Shaping a minibinder against an MmcQ/YjbR family protein

Our target is an MmcQ/YjbR family DNA-binding protein from Sphingobacterium, possibly a single domain of it.

The target sequence: MVNLEKFRKIALAYPEVMEDTHFDKISFRVKKKIFATYNPKNNQASVKLSLSDQDLYALIDKNTIYAVPNAWGRQGWTIVELSTIKEEIITAIIRSAYCQVAPPKLANSYLDQKNIM

We begin with this 93-residue helical minibinder: MESRLERNVRRLIRIAKRLARKRGDDDEFGMEAIEEFYKLIKIGFEASSENDSEDEQSFRFLIVEFIQAARRKDFPSAEKVIKQLEEYLEKVQ

Computed backbone of the complex, before any changes:
């Protein structure tokens, strides 16, 4: 249910996010560090989560949200099947990935602002 | 009638409310109780993960949000999520 346009809009809403193309994938970074990628070949995202958030989000739907099956997965990289995920869930996952990668001052400032209804 | 998932989540909500109210002045006890609660939720989730309805994703997401708020010690947000879980359960009856 989530396409590139929705994914891009969500990722770019965070401060100081830069979009770049790396080989055949689109990457999103803050302060030069990548926190999310999008693969147009299979409508699949990858996001860098803390290990605890990776475990928690996988409980929602193990076929939709799961660790990359290699060393990158053990570092928190997590696959999200955008064709089957609800938009509100990928929105929360992208927020978690951004806040994991961004400098704490930048992440904390944004979280305070986003607690508005 | 009520599904196994709904029953487990009601038990989860009652446990979460008791744990949130049992806080003394010991933050370490509170964190241990939250981690035990996480283990109970994980077991309940895994038992019900074979259901693929859209309502199931939303339901599981609310529980995940509660655990994250509790781990951050963001208790106002955790209480809001408990309220949302209760409202969700009322709508599916």
């Amino acid at each position: 249910m989530v396409n590139l346009e929705k994914f891009r809009k969500i990722a770019l809403a965070y401060p100081e996010v830069m979009e770049d193309t790396h080989f055949d994938k689109i990457s999103f970074r803050v302060k030069k560090k990548i926190f999310a990628t999008y693969n147009p070949k299979n409508n699949q995202a990858s996001v860098k989560l803390s290990l605890s958030d990776q475990d928690l989000y996988a409980l929602i739907d193990k076929n939709t949200i799961y660790a990359v099956p290699n060393a990158w997965g053990r570092q928190g990289w997590t696959i999200v099947e955008l064709s089957t995920i609800k938009e509100e869930i990928i929105t929360a996952i992208i927020r978690s990935a951004y806040c994991q990668v961004a400098p704490p001052k930048l992440a904390n400032s944004y979280l305070d602002q986003k607690n508005i209804m | 009638m009520e599904s196994r998932l709904e029953r487990n989540v009601r038990r989860l909500i009652r446990i979460a409310k008791r744990l949130a109210r049992k806080r003394g002045d010991d933050d370490e006890f509170g964190m241990e109780a939250i981690e035990e609660f996480y283990k109970l939720i994980k077991i309940g989730f895994e038992a019900s993960s074979e259901n693929d309805s859209e309502d199931e994703q939303s339901f599981r997401f609310l529980i995940v949000e509660f655990i994250q708020a509790a781990r951050r010690k963001d208790f106002p947000s955790a209480e809001k999520v408990i309220k949302q879980l209760e409202e969700y359960l009322e709508k599916v009856q």

The site is largely helical. The target presents L56, Y57, L59 and I60 in one stretch and I89 and A92 in another, with the charged D53, D55, D61, K86 and E88 around them. The binder meets this surface with its second and third helices.

Both structures and outcomes here come from computer prediction, with nothing measured in an assay. We compare each mutant with the running best, which at first is the starting design. Replacements are always in the binder.

We start with F45D and V64L, a pair that underperforms badly in silico. The binder's F45 rests on the target's L59, whereas aspartate only grazes target K62. Leucine at 64 keeps valine's partners, target L56, Y57 and I60, but the binder's Q68 loses its hydrogen bond to that tyrosine. The cost could come from a charge near a hydrophobic patch, from extra bulk at 64, or both.

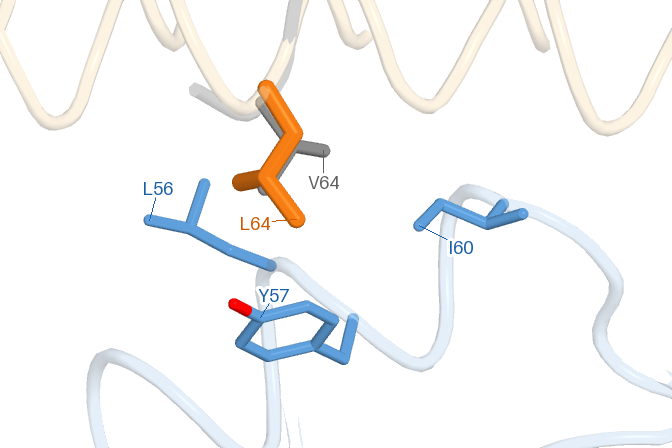
V64L beside target L56, Y57 and I60, with the old side chain in gray, the new one in orange and target residues in blue. Throughout, dashed lines are the polar contacts of just the one model drawn; the text follows the consensus of the predictions, so the two can differ.

Now take E50S, E54A and V64A, which together perform on a par with the starting design. Serine gives up a salt bridge to target K62, and position 54 remains marginal. Alanine at 64 still meets target L56 and Y57, though not I60. Elsewhere, contacts are both gained and lost. A smaller residue at 64 seems tolerable, at least in this company, and we keep the starting design.

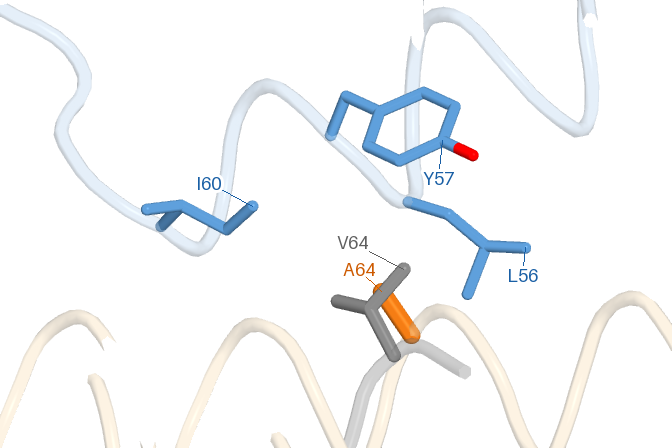
V64A with target L56, Y57 and I60.

With S58Q and R71V, the binder underperforms. The longer glutamine moves the hydrogen bond at 58 from target K86 to E88, while valine loses the arginine's light touch on target S52 and L56. Either change could be responsible.

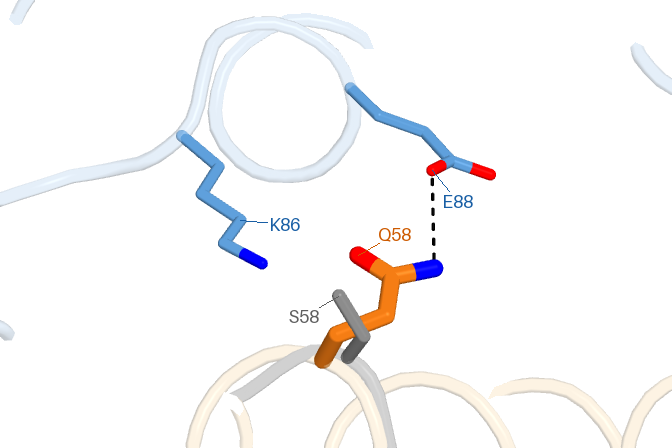
S58Q with target K86 and E88.

Combining S49Y, Q57Y and Q68M gives a mutant that underperforms by a wide margin. The binder's Q57 hydrogen-bonds to target D61 and to the backbone of T84 and K86, and tyrosine offers only packing in its place. Methionine likewise stays against target D53 and Y57 without glutamine's hydrogen bonds. The new tyrosine at 49 does engage target K62, but the loss of so much polar pairing probably outweighs that.

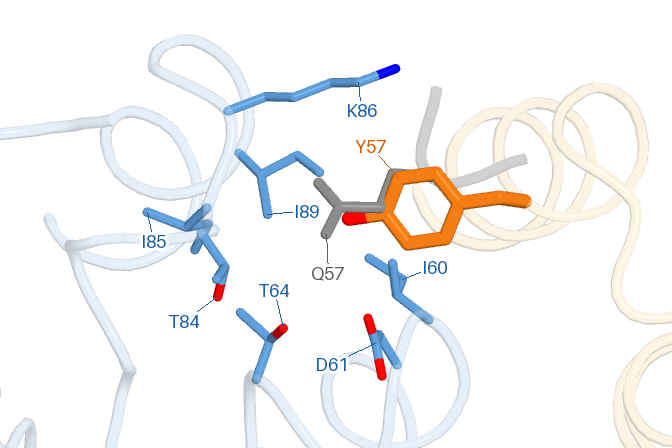
Q57Y with target I60, D61, T84, K86 and I89 among the surrounding residues.

F45W with E46R makes no clear difference. Tryptophan only brushes target L59 and I60, where phenylalanine sits against L59, and neither residue at 46 holds a contact. Close packing at 45 therefore looks dispensable, and neither replacement is kept.

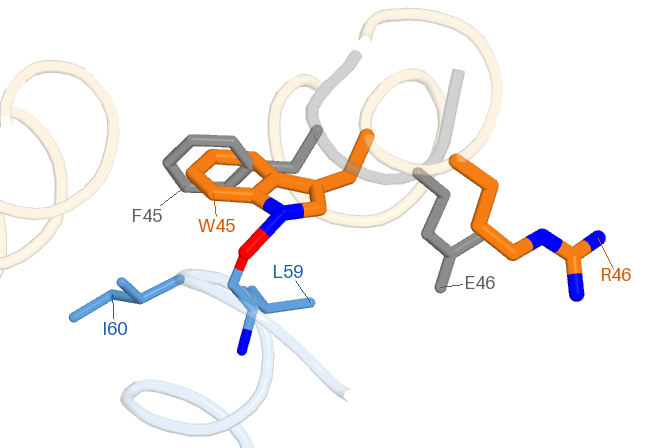
F45W and E46R with target L59 and I60.

Next is Q68K on its own, and it outperforms the running best in silico. Glutamine hydrogen-bonds to target D53 and Y57. Lysine keeps the bond to Y57, forms a salt bridge with D53 and lays its aliphatic stem against L56. The binder's E65 also gains a hydrogen bond to target Y57. A long, positively tipped side chain plausibly suits this spot, where an acid borders a hydrophobic patch. We carry Q68K forward.

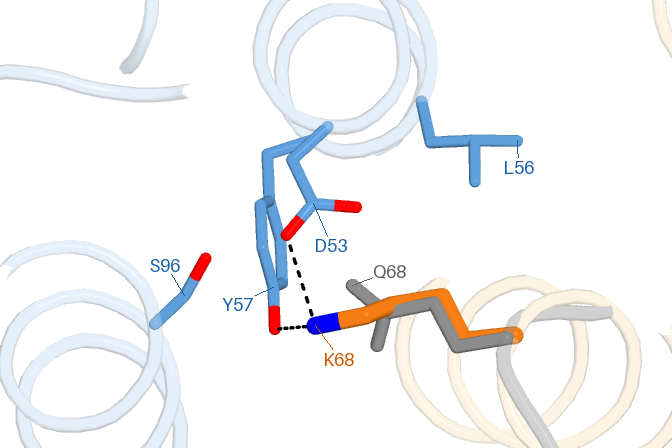
Q68K with target D53, L56, Y57 and S96.

On that background, L40T, I41V and I43R together also outperform the running best. None of these second-helix positions has a stable target contact before or after, so the contacts do not explain the gain. All three replacements stay.

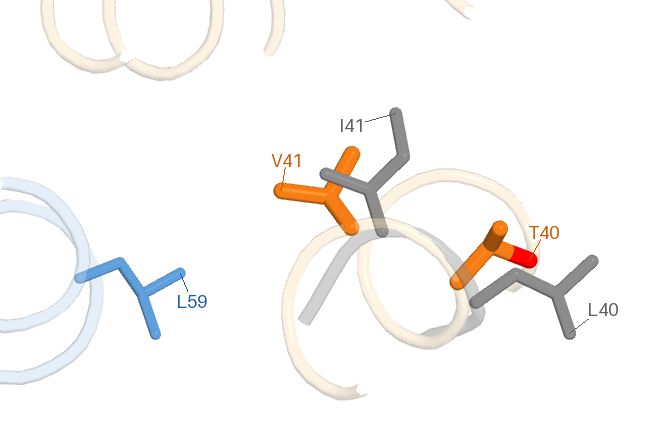
I41V and L40T with target L59.

The single replacement R60L underperforms. Arginine lies against target I60 and hydrogen-bonds to the backbone of L59, and leucine keeps only the packing. The binder's Q57 also loses its bonds to the target backbone, and its F45 leaves target L59. A purely hydrophobic residue here seems to unsettle the neighbouring contacts.

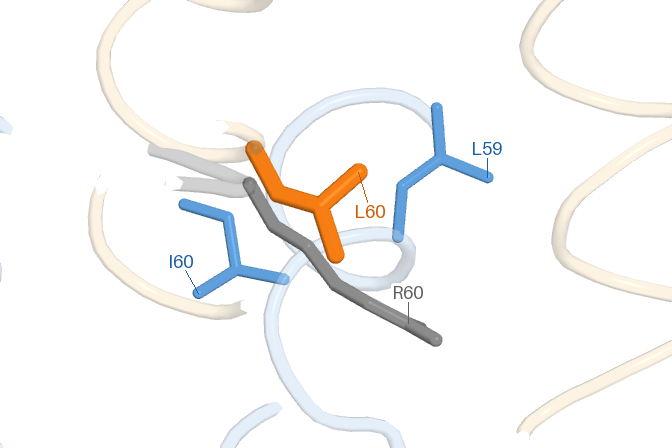
R60L with target L59 and I60.

We turn to S58T with I82V, and this mutant outperforms the running best. By now serine at 58 only skims target K86 and E88, whereas threonine makes a hydrogen bond to K86. Position 82, in the fourth helix, has no lasting target contact. The gain comes even though binder Q57 loses its bond to target D61 and binder V64 draws away from target I60. Threonine is the more visible explanation, but we cannot separate the two replacements, and both go forward.

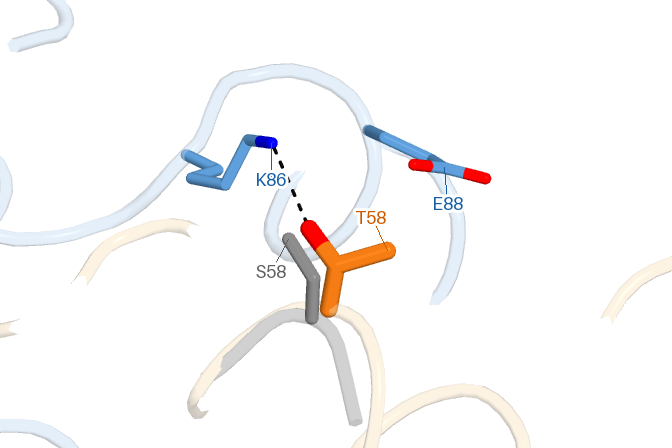
S58T with target K86 and E88.

What about V64Y? It underperforms severely. Valine sits against target L56 and Y57, but with tyrosine the prediction cannot place the binder reliably, so we have no new contacts to read. The likely reason is lack of room, which fits the tolerance of alanine and the poor showing of the mutant with leucine here.

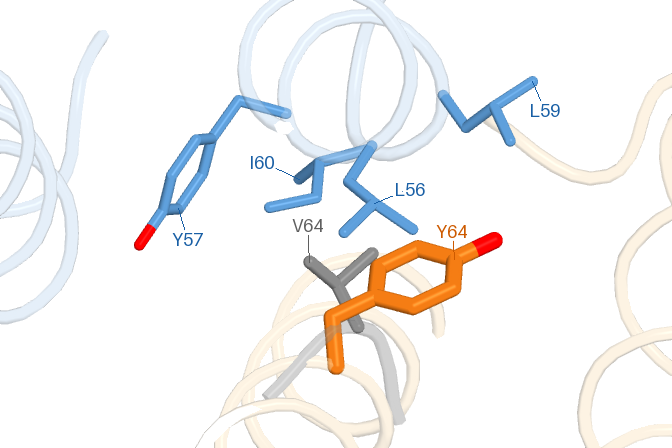
V64Y with target L56, Y57, L59 and I60.

The trio R4Q, E65N and E86K underperforms. Binder positions 4 and 86 make no consistent target contact in either form. Asparagine at 65 drops the hydrogen bond to target Y57, while binder Q57 regains target D61 and binder V64 regains target I60. The lost bond is a candidate, but the distant replacements alter the binder's charge and could matter too.

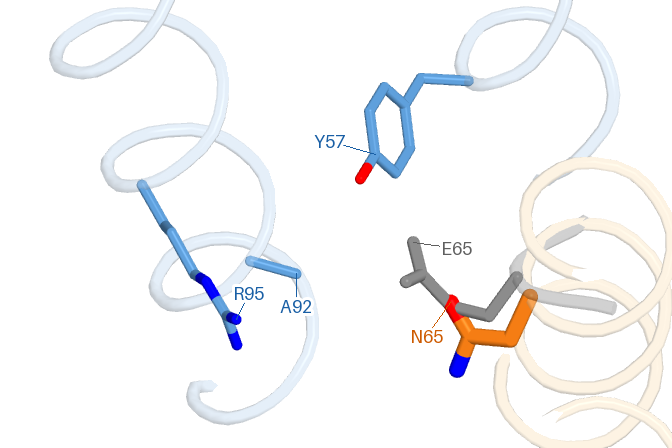
E65N with target Y57, A92 and R95.

For F61L with E79A, the result is essentially level. Phenylalanine spans both parts of the site, touching target Y57, I60, E88, I89 and A92. Leucine keeps the middle of that patch, gives up Y57 and A92, and picks up target M117. The binder's T58 adds a hydrogen bond to target E88, and position 79 stays out of contact. A smaller hydrophobic residue can apparently serve here, though the running best is unchanged.

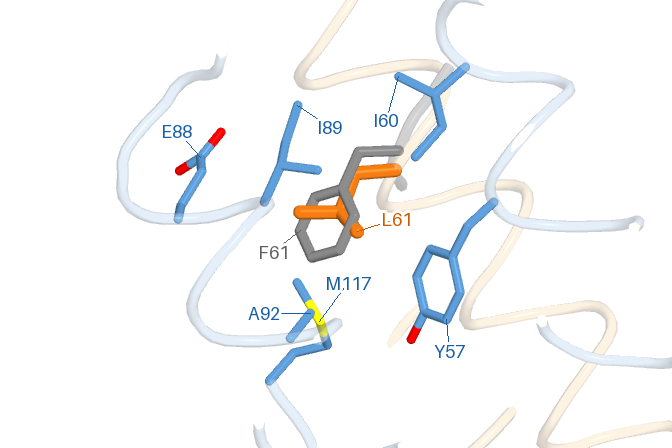
F61L with target Y57, I60, E88, I89, A92 and M117.

Y38R, made alone, underperforms in silico. Tyrosine hydrogen-bonds to target D55 and packs against both D55 and L56. Arginine forms a salt bridge with D55 and still meets L56, which might sound like a fair exchange. I would infer that the flat ring covers this surface better than a flexible charged chain does.

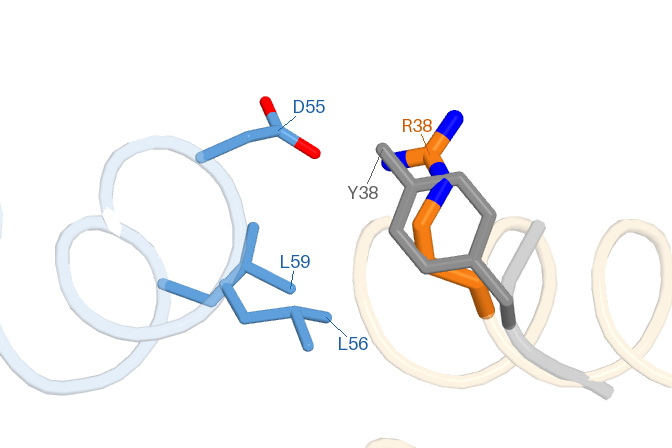
Y38R with target D55, L56 and L59.

Pairing R60K with S77L neither outperforms nor underperforms the running best. Lysine stays against target I60 without arginine's bond to the L59 backbone. Leucine at 77 grazes target I116, and binder K80 gains a hydrogen bond to target N115. Set beside R60L, this suggests that a long, positive side chain matters more at 60 than that particular backbone bond, although the new contacts may be compensating. We keep neither replacement.

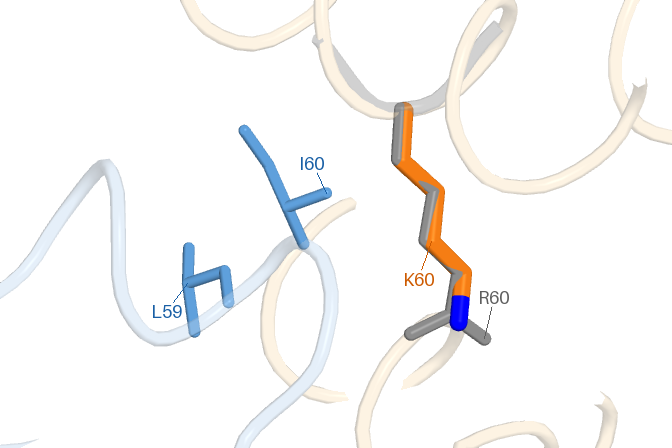
R60K with target L59 and I60.

When R60K, E65N and S77L come together, performance is again about even, and the running best stands. Lysine still rests on target I60. Asparagine gives up the hydrogen bond to target Y57, but both it and the leucine at 77 now lie against target M117. So that bond is not essential in every setting, and we should hesitate to blame E65N alone for the earlier loss.

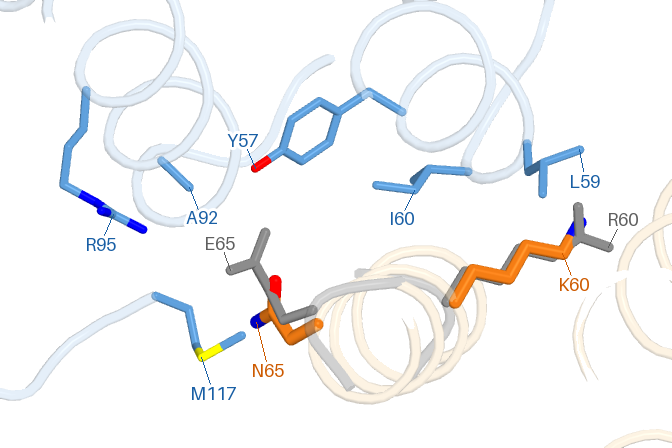
R60K and E65N with target Y57, L59, I60, A92, R95 and M117.

Here is F61L again, now with R11E, and the mutant underperforms. Leucine keeps target I60, E88 and I89 and loses Y57 and A92, this time without reaching M117. Position 11 has no persistent target contact, and new hydrogen bonds from binder Q57 and T58 do not rescue the design. Since F61L is neutral with a different partner, the cost may lie in the charge reversal at 11, or in leucine's reduced coverage when nothing makes up for it.

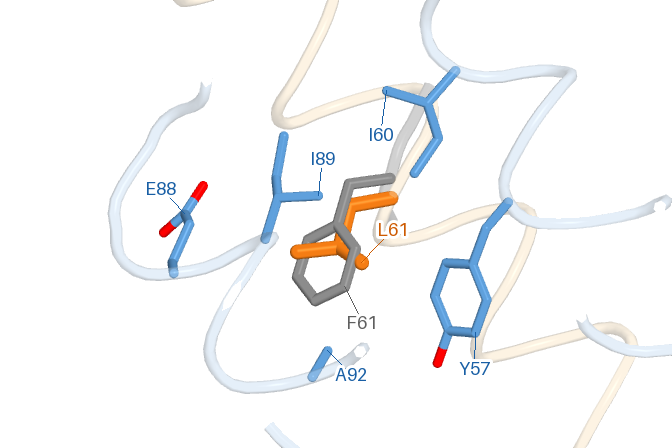
F61L with target Y57, I60, E88, I89 and A92.

The combination of E50L, F61R and E65Q underperforms heavily, and the binder shifts on the target. Arginine at 61 makes a salt bridge with target E88 and keeps I60 and I89, but leaves Y57 and A92. Glutamine at 65 loses the bond to target Y57, leucine at 50 loses a faint contact with target N63, and binder T58 lets go of target K86. My leading suspect is the charge placed in a mostly hydrophobic patch, though this mutant does not isolate it.

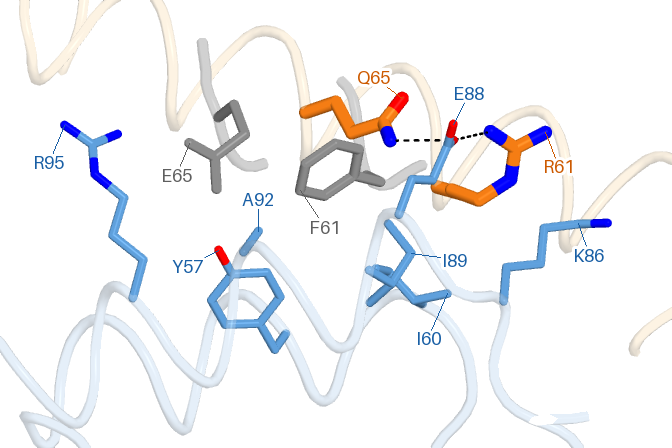
F61R and E65Q with target Y57, I60, K86, E88, I89, A92 and R95.

Y38K, E65L and R71Q together underperform the running best. Lysine at 38 behaves like arginine, pairing with target D55 and touching L56. Leucine at 65 cannot hydrogen-bond to target Y57, and glutamine at 71 loses the bond that arginine now makes to target S52. The binder's K68 also loses its packing on target D53 and its bond to Y57. The result agrees with a preference for tyrosine at 38, but the blame may be shared.

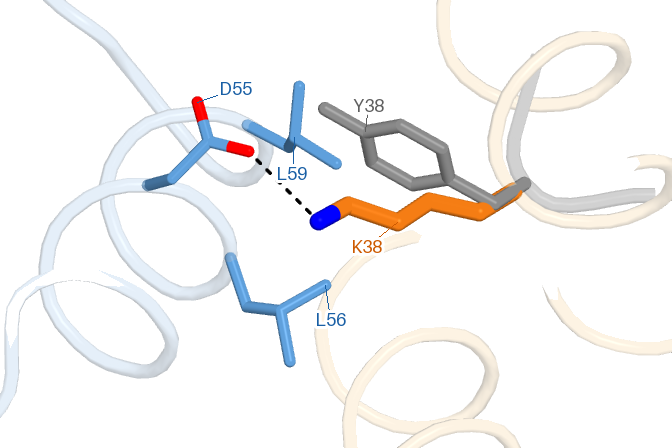
Y38K with target D55, L56 and L59.

The best design overall thus carries L40T, I41V, I43R, S58T, Q68K and I82V. It far outperforms the starting design in silico, and its interface is predicted with confidence.

Its sequence: MESRLERNVRRLIRIAKRLARKRGDDDEFGMEAIEEFYKTVKRGFEASSENDSEDEQTFRFLIVEFIKAARRKDFPSAEKVVKQLEEYLEKVQ

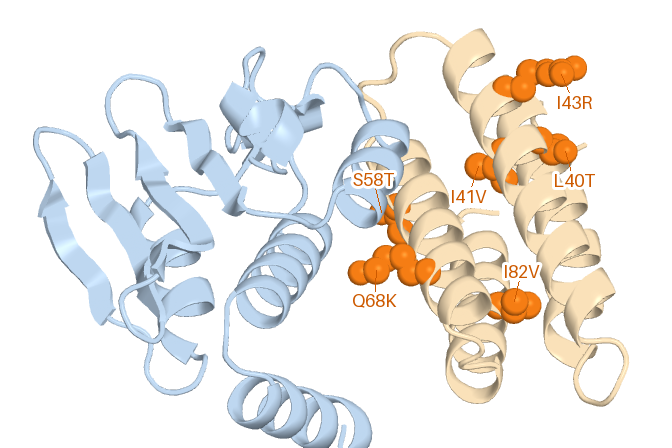
The final complex, with the target in pale blue, the binder in pale orange and side chains that differ from the start as orange spheres.

So what does this target want? The predictions favor a hydrophobic centre that fits without crowding. Binder F61 spans target Y57, I60, I89 and A92, with leucine an uncertain substitute. Position 64 suits a small residue such as valine against target L56 and Y57. Binder I67 adds packing on target L56, and binder F45 and K42 cover target L59.

Around that centre, they favor well-matched polar side chains. The clearest cases are lysine at 68, pairing with target D53, and tyrosine at 38, lying over target D55 and L56. Position 60 does best with arginine or lysine against target I60. With less direct evidence, they favor glutamine at 57 for the backbone of target T84 and K86, threonine at 58 for the K86 side chain, glutamate at 65 for target Y57 and arginine at 71 for target S52.

They argue against bulk at 64, leucine at 60, a positive residue in place of the ring at 38 and, more tentatively, charge at 61 or 45. A new salt bridge is expected to help where it adds to the existing packing, as at 68, and seems a poor trade where it costs a well-placed aromatic ring.